# A nanobody interface on an AAA+ ATPase domain

The target was an AAA+ ATPase domain-containing protein from Coriobacteriia. Its site combined helices and loops rich in arginine, interspersed with acidic residues, nonpolar side chains and exposed backbone.

Target sequence: MVGYEPCGCPGAERERQEADREEAERGAREDAERRRRAYERAGIKPRFAGAESPMAAGVMEGVRRGRGAYIFGPVGTGKSHLASAVARMAVDEGMRVRVTDMPGIIARLKGTFGTQASEEDVLAGLSRCGLLVIDDLGKEPPTDWTLTQVFRVINDRYETMRPVVVTSQYDLKALGGRLSRNGDVDTALAIVSRLSEMCAKHEMRGADRRLHVQG

Starting nanobody: EVQLVESGGGLVQPGGSLRLSCAASGFRFDLFYMSWVRQAPGKGLEWVATIDWLEDRIDYVDSVQGRFTISRDNAKKSLYLQMNSLRAEDTAVYYCARGGFGGSRSLLGFLKRGQGTLVTVSS

The two are predicted to dock like this:
């Protein structure tokens, strides 16, 4: 076949290679910025934008099928890192993700008080997203009103088999005690019962404990 | 195992219509955005349309806006593309893909997608 062929001189080839490299670098920057904005919209904090964990793939496999995860253990064992890694994967795979905590939920709901904004719209966003992540559940004892709102979200996701990923310092039995400290035991136990059925349980341990514990 | 199987492609004259279908399995279809992407002969992948699982976010590439309609049936785990007023430049292999909302063209190759269905628009 006869046609145009590059001259093959070192300058023309080097110039072509530089142009290809520049385009690839621009595309990579654009992709990184798009991912960063998507993580921010989901509520993934910037420090977790690159989160990775060896357990994240297993958790995400369940999430793709509608099963959540209850990630518990002492402070500093990587619970939020694991949850954020799963959230990042879910965003990358095309799920609408909401990462939040109890104070964040309460602040958004209270922000509708005395306005035309709908409390139901806030709750619907939490109930209908593809993946909901609730960080550090049980850190502070909730009011009865707060428990009721959390139960509505959890129960709606339970009934529709939509996954929730929860992190907590407490195993599920102890979580029940934390959530019911202000007296609404029935709602607290109902939340724990739903989480127990919805979620695979993942105990986080210190790295040194994992090295010496049989599997 | 994630599987996406496209069908409905064929030969059609300019101005004609086709309806593409995609059957999905191996994941909770109703948790994900779904997209159509296409590849014209000798060209790279091009994003065509995206729809979320609640059907409340739908977006199209400008060149098909008003001519193509993306839809889904979550109970049947199926994605559809109704293509009207077809033009020669719509000739491509069309792929059903998981995800892709707001995605860059450089990332389209990493989406989980099917084998594709060929659409040829020719006199």

All structures and outcomes here came from computation, not measurement. Numbering runs sequentially along each chain rather than following an antibody scheme, and every mutation was in the binder.

## The binding loops and target Arg96

The starting design served as the first lead. In Tyr33→Trp/Leu107→Gly, the CDR1 tyrosine had shared a backbone hydrogen bond with target Gly94 and rested against Gly94 and Met95, while the CDR3 leucine had touched target Asp31. Predicted affinity was essentially unchanged, and the variant was set aside. Trp33 kept the backbone bond but lost target Met95, and Gly107 made no stable contact, suggesting that the lost packing was dispensable.

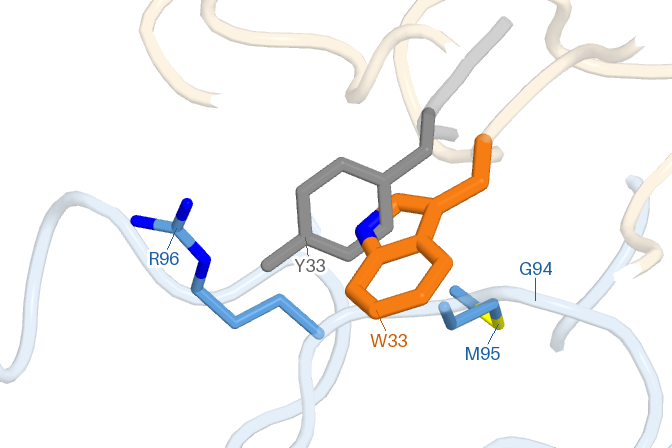
Tyr33→Trp beside target Gly94, Met95 and Arg96, with the old side chain gray, the new one orange and target residues blue. These views use one predicted model apiece and draw its polar contacts as dashes; the discussion ignores those that don't recur across predictions.

Asp56→Glu lengthened a CDR2 residue that formed a salt bridge with target Arg96. With predicted affinity about the same, the current lead stood. Glu56 paired with target Arg128 instead, apparently an even trade.

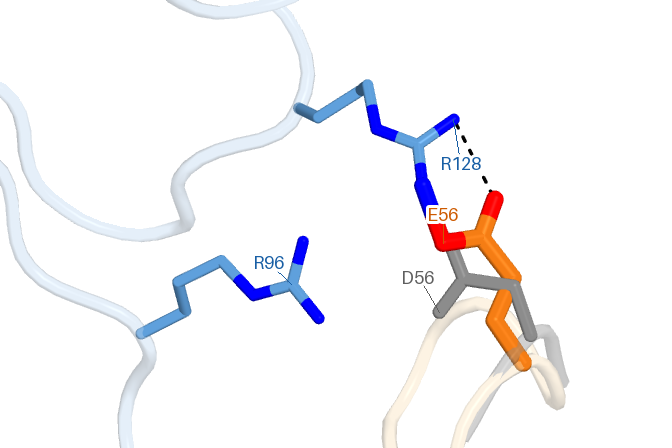
Asp56→Glu with target Arg96 and Arg128.

Trp53→Asp removed a CDR2 ring that lay against target Arg128 and Cys129 and hydrogen-bonded to the Arg128 backbone. Predicted affinity was higher, and this variant became the current lead. Asp53 gave up those contacts for a salt bridge with target Arg96; a small acid probably suited this basic patch better than a bulky aromatic.

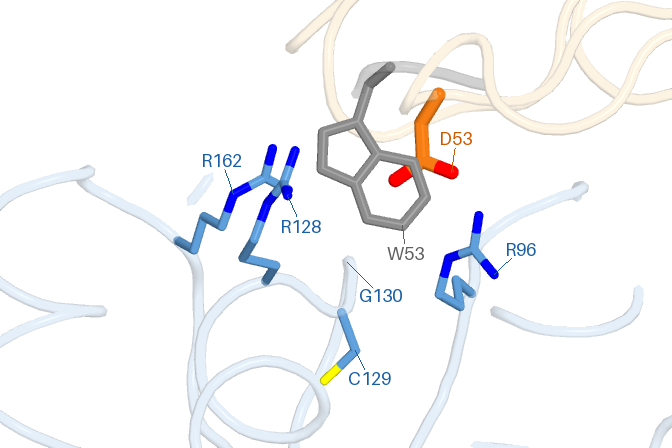
Trp53→Asp near target Arg96, Arg128 and Cys129.

## CDR1 and the surface around target Arg64 and Met95

Arg28→Gln/Phe32→Asn changed two CDR1 residues. Arg28 had contacted target Arg64, Arg65 and Met161, hydrogen-bonding to the backbones of Arg64 and Met161, while Phe32 had nestled among target Arg64, Glu93 and Met95. Predicted affinity was far lower. The complex could not be modelled reliably, so no new contacts could explain the loss or assign it to either mutation.

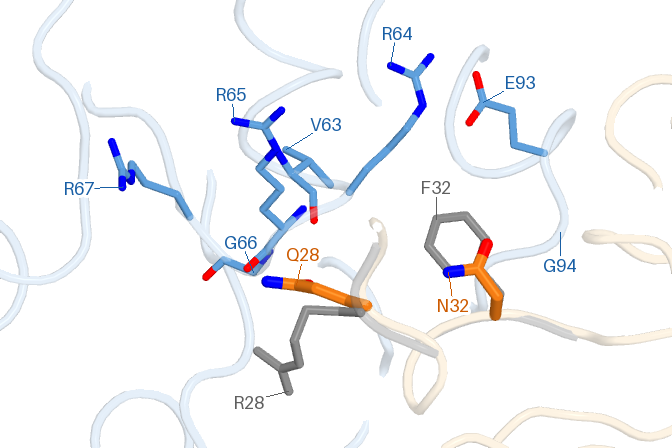
Arg28→Gln/Phe32→Asn, laid onto the earlier design's pose, near target Arg64, Arg65 and Glu93.

Phe32→Leu alone exchanged the ring between target Arg64, Glu93 and Met95 for a smaller, branched side chain. The result was a much lower predicted affinity. Leu32 reached only target Met95. Although contacts appeared elsewhere, binder Arg28 lost its backbone bond to target Arg64, and binder Asp53 and Arg98 lost their salt bridges. The broad, flat ring therefore seemed to position the wider interface in a way that hydrophobicity alone could not.

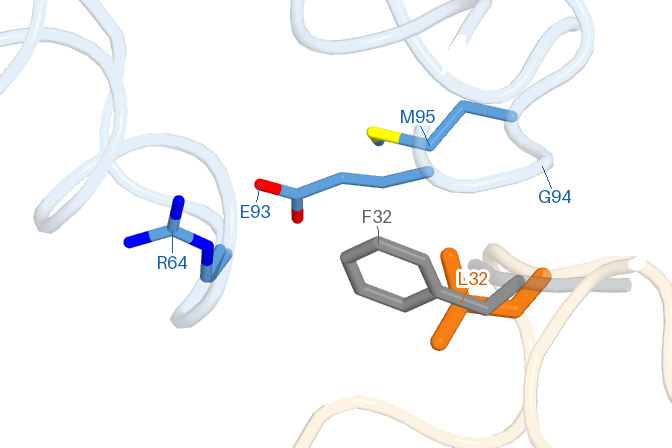
Phe32→Leu among target Arg64, Glu93 and Met95.

Phe32→Arg/Tyr33→Phe placed a charge at the same site and removed the hydroxyl from Tyr33, which in the current lead contacted target Gly94. Predicted affinity fell steeply. Arg32 formed a salt bridge with target Glu93 and Phe33 broadened its packing, but binder Arg28 again lost its backbone bond, and binder Leu31 left target Met95. The new charge pair apparently could not replace the ring.

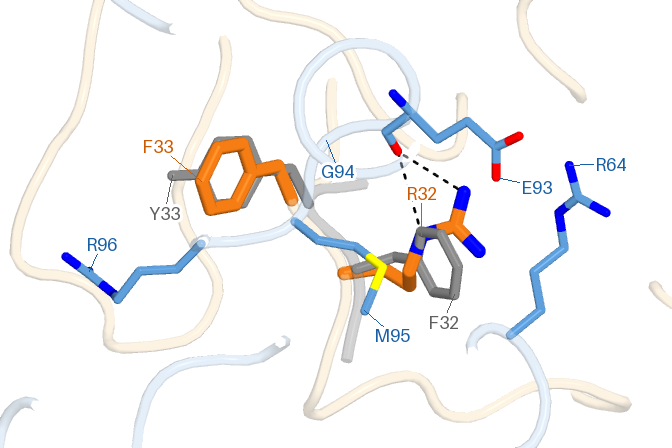
Phe32→Arg/Tyr33→Phe with target Arg64, Glu93, Met95 and Arg96.

Tyr33→Phe/Gly103→Arg combined that hydroxyl removal beside target Gly94 with replacement of a CDR3 glycine that only grazed target Asp31 and Arg34. Predicted affinity rose, and both mutations joined Asp53 in the current lead. Phe33 kept its backbone bond and lay across target Gly94, Met95 and Arg96. Arg103 hydrogen-bonded through its backbone to target Asp31 and leaned on target Arg34 despite their like charges. Nearby, binder Phe101 gained contact with target Arg35, and binder Ser104 with target Gly27. Closer packing in either loop could have accounted for the gain.

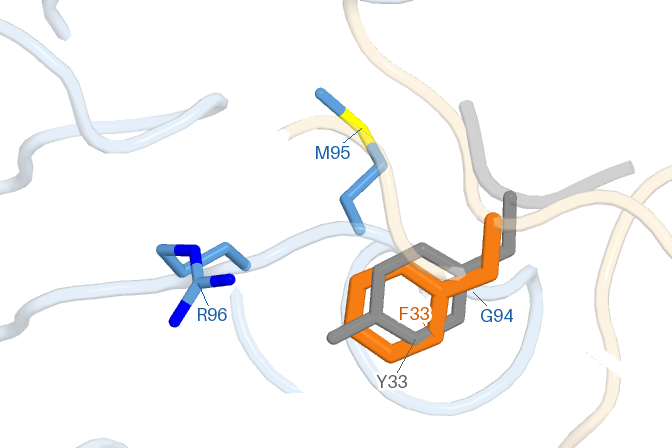
Tyr33→Phe against target Gly94, Met95 and Arg96.

## CDR1 together with CDR2

Leu31→Val/Asp56→Thr shortened a CDR1 side chain seated against target Met95, Arg162 and Pro163, and removed an acid paired with target Arg96. This variant had lower predicted affinity. Val31 touched target Met95 and Gly130 but no longer Arg162 or Pro163, and Thr56 scarcely reached target Arg96. Lost reach at position 31 was a plausible cause, though it was not separated from the lost charge.

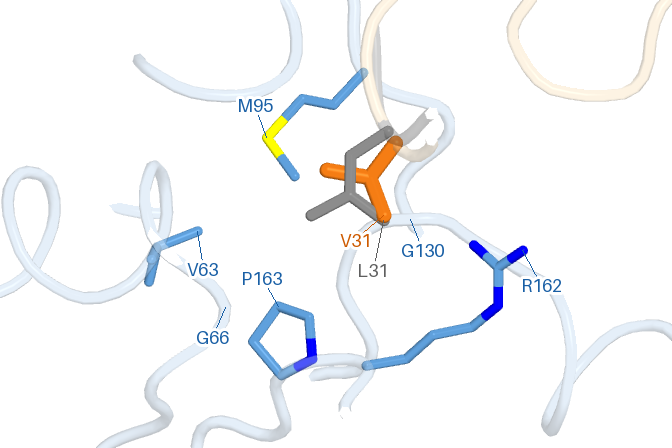
Leu31→Val near target Met95, Gly130, Arg162 and Pro163.

Phe32→Asn/Asp52→Ser replaced the ring spanning target Arg64, Glu93 and Met95, along with another CDR2 partner of target Arg96. Predicted affinity was lower. Both new residues made only marginal contact, and binder Phe33 and Leu54 lost packing on target Met95 and Arg96, respectively. Small neutral side chains probably supplied too little surface and too little charge here.

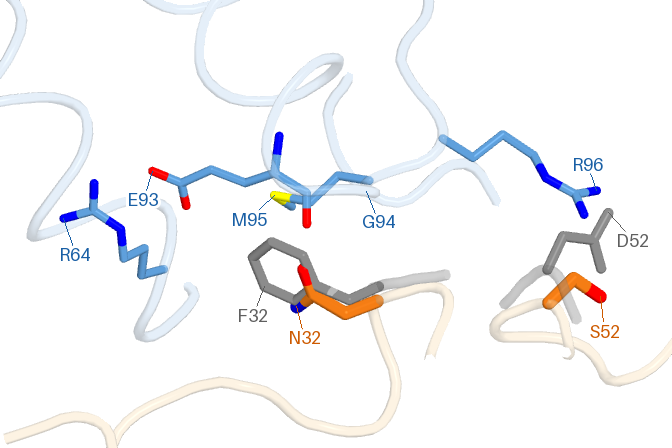
Phe32→Asn/Asp52→Ser with target Arg64, Glu93, Met95 and Arg96.

## The helix at target Asp31 and the CDR1 surface

Phe32→Leu/Ser104→Lys altered the same ring and a CDR3 serine that touched target Gly27 and hydrogen-bonded to target Asp31 through both backbone and hydroxyl. Predicted affinity dropped sharply. Leu32 again reached only target Met95, Lys104 merely brushed target Arg34, and binder Phe101 and Arg103 lost contacts with the helix. Because Phe32→Leu had been so costly alone, the lysine's share was uncertain.

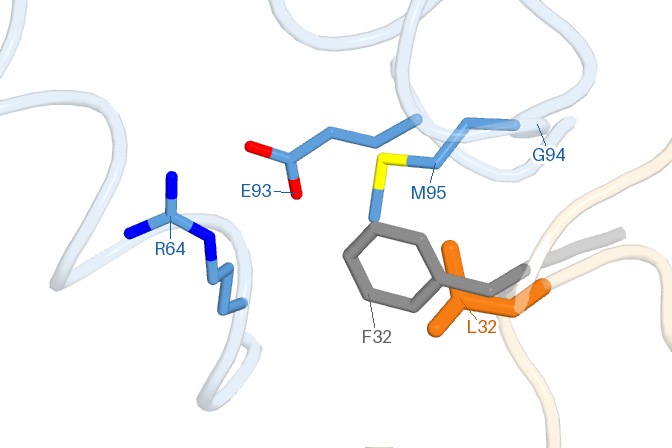
Phe32→Leu beside target Arg64, Glu93, Gly94 and Met95.

In Gly99→Leu/Ser104→Ala, a CDR3 glycine at the fringe of target Glu93 and Gly94 was enlarged, and the hydroxyl bonded to target Asp31 was removed. Lower predicted affinity followed. Leu99 gained no firm contact and Ala104 hardly met the helix, although the backbones of binder Arg105 and Ser106 now bonded to target Asp31. The serine may have helped hold the loop in place, or the loop may have needed the glycine's flexibility.

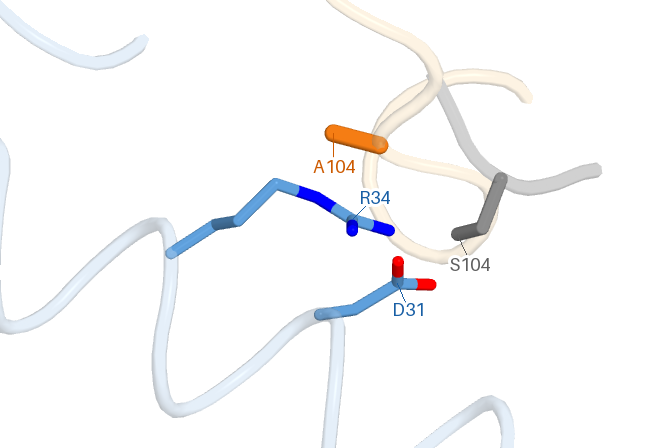
Ser104→Ala near target Asp31 and Arg34, with the old binder laid onto the new pose.

Leu31→Phe/Phe33→Asn enlarged the residue facing target Met95, Arg162 and Pro163 and removed the ring covering target Gly94 through Arg96. Predicted affinity was far lower than that of the current lead. Phe31 kept the leucine's partners and added target Gly66, whereas Asn33 retained only target Gly94. Binder Arg28 lost its backbone bond to target Arg64, and binder Phe32 its packing there. Crowding at position 31, lost surface at 33, or both may have unseated CDR1.

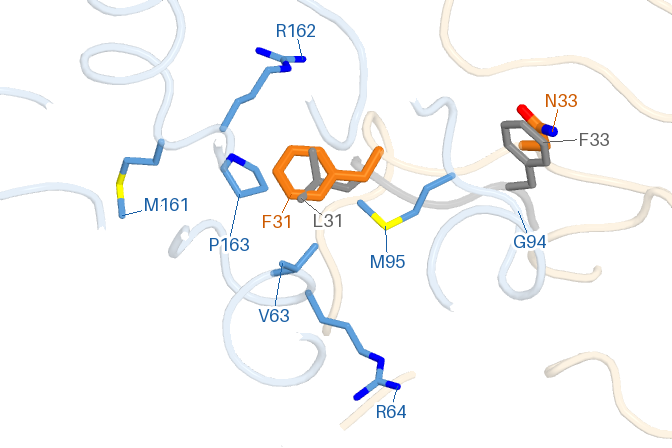
Leu31→Phe/Phe33→Asn among target Arg64, Gly94, Met95, Arg162 and Pro163.

## CDR3 around target Arg34 and Arg35

Gly102→Thr added a small side chain to a CDR3 position that only skimmed target Asp31. Predicted affinity hardly moved, and the mutation was not kept. Thr102 remained just as peripheral. Binder Asp56 lost its salt bridge to target Arg96 and binder Phe101 its contact with target Arg34, suggesting that neither interaction was essential.

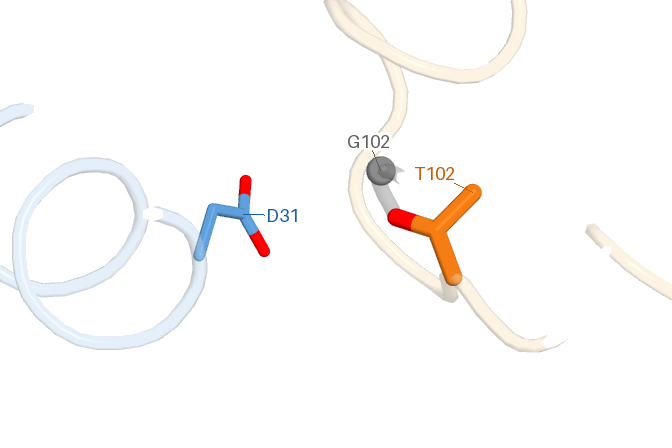
Gly102→Thr beside target Asp31.

Asp53→Ala/Ser104→Ile made two polar residues nonpolar: the CDR2 acid paired with target Arg96 and the serine bonded to target Asp31. The pair lowered predicted affinity. Ala53 had no lasting contact, while Ile104 lay against target Asp31, Arg34 and Arg35, and binder Phe101 lost both of those arginines. The new packing seemingly failed to repay the lost interactions.

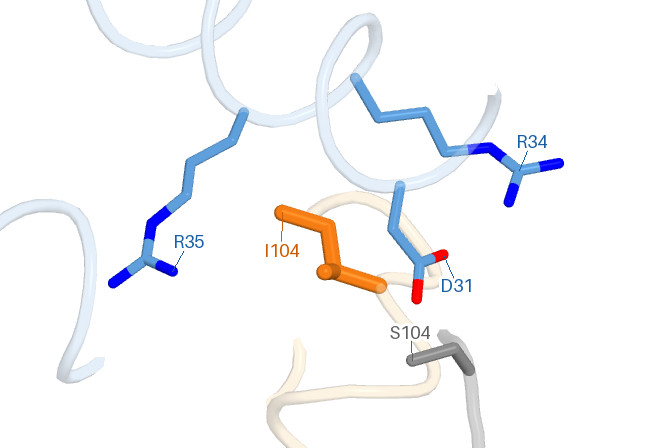
Ser104→Ile with target Asp31, Arg34 and Arg35, the old binder laid onto the new pose.

Phe101→Leu/Gly102→Trp trimmed a CDR3 residue touching target Arg34, Arg35 and Asp92, and put a large ring on the glycine near target Asp31. Predicted affinity was higher, making this variant the current lead. Leu101 kept the phenylalanine's partners, added target Val91 and hydrogen-bonded through its backbone to target Arg34. Trp102 spread across target Asp31, Arg35 and Asp92. Together they probably filled the space between these helical segments more completely, though neither was tested alone.

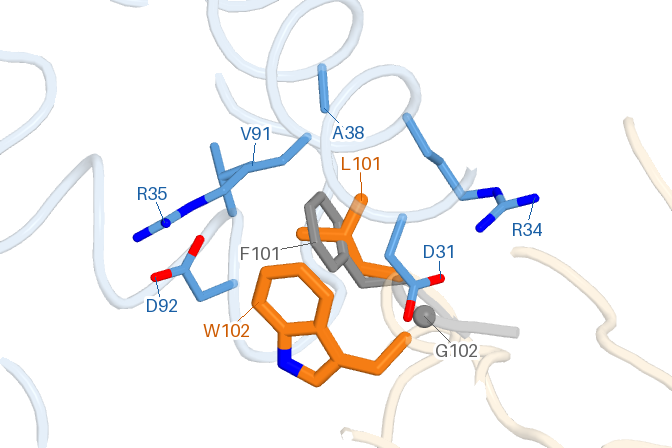
Phe101→Leu/Gly102→Trp among target Asp31, Arg34, Arg35, Val91 and Asp92.

## The whole interface

That last variant was the best overall, carrying Tyr33→Phe/Trp53→Asp/Phe101→Leu/Gly102→Trp/Gly103→Arg. Its predicted affinity was far higher than that of the starting design, and its interface was modelled with confidence.

Final nanobody: EVQLVESGGGLVQPGGSLRLSCAASGFRFDLFFMSWVRQAPGKGLEWVATIDDLEDRIDYVDSVQGRFTISRDNAKKSLYLQMNSLRAEDTAVYYCARGGLWRSRSLLGFLKRGQGTLVTVSS

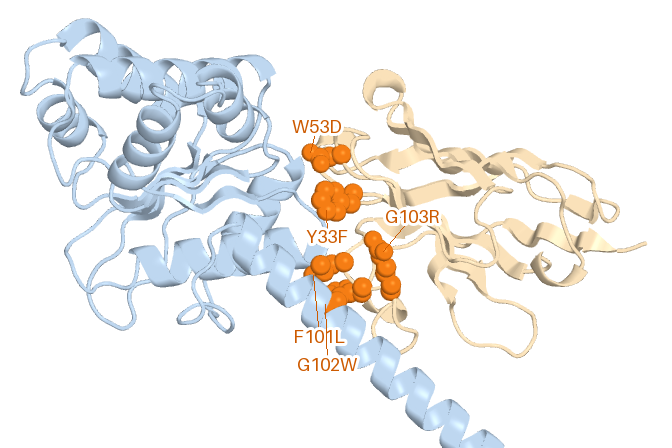
The final complex, with the target pale blue, the binder pale orange and side chains that differ from the start as orange spheres.

In CDR1, the predictions most clearly favored Phe32 between target Arg64, Glu93 and Met95; every variant with leucine, asparagine or arginine there lost ground. Less directly, they favored Leu31 against target Met95, Arg162 and Pro163, a phenylalanine at 33, and intact backbone bonds from binder Arg28 and Phe33 to target Arg64 and Gly94. In CDR2, they favored short acids facing target Arg96, clearly at position 53 and probably at 52.

In CDR3, the predictions favored leucine and tryptophan together at 101 and 102, against target Arg35 and Asp92, followed by Arg103 and a small, hydrogen-bonding Ser104 at target Asp31. Those preferences rested on paired mutations. The changes to avoid, by these predictions, were removing the aromatic rings at 32 and 33, neutralizing the CDR2 acids, and trading the hydrogen bonds of Ser104 for a nonpolar or basic side chain.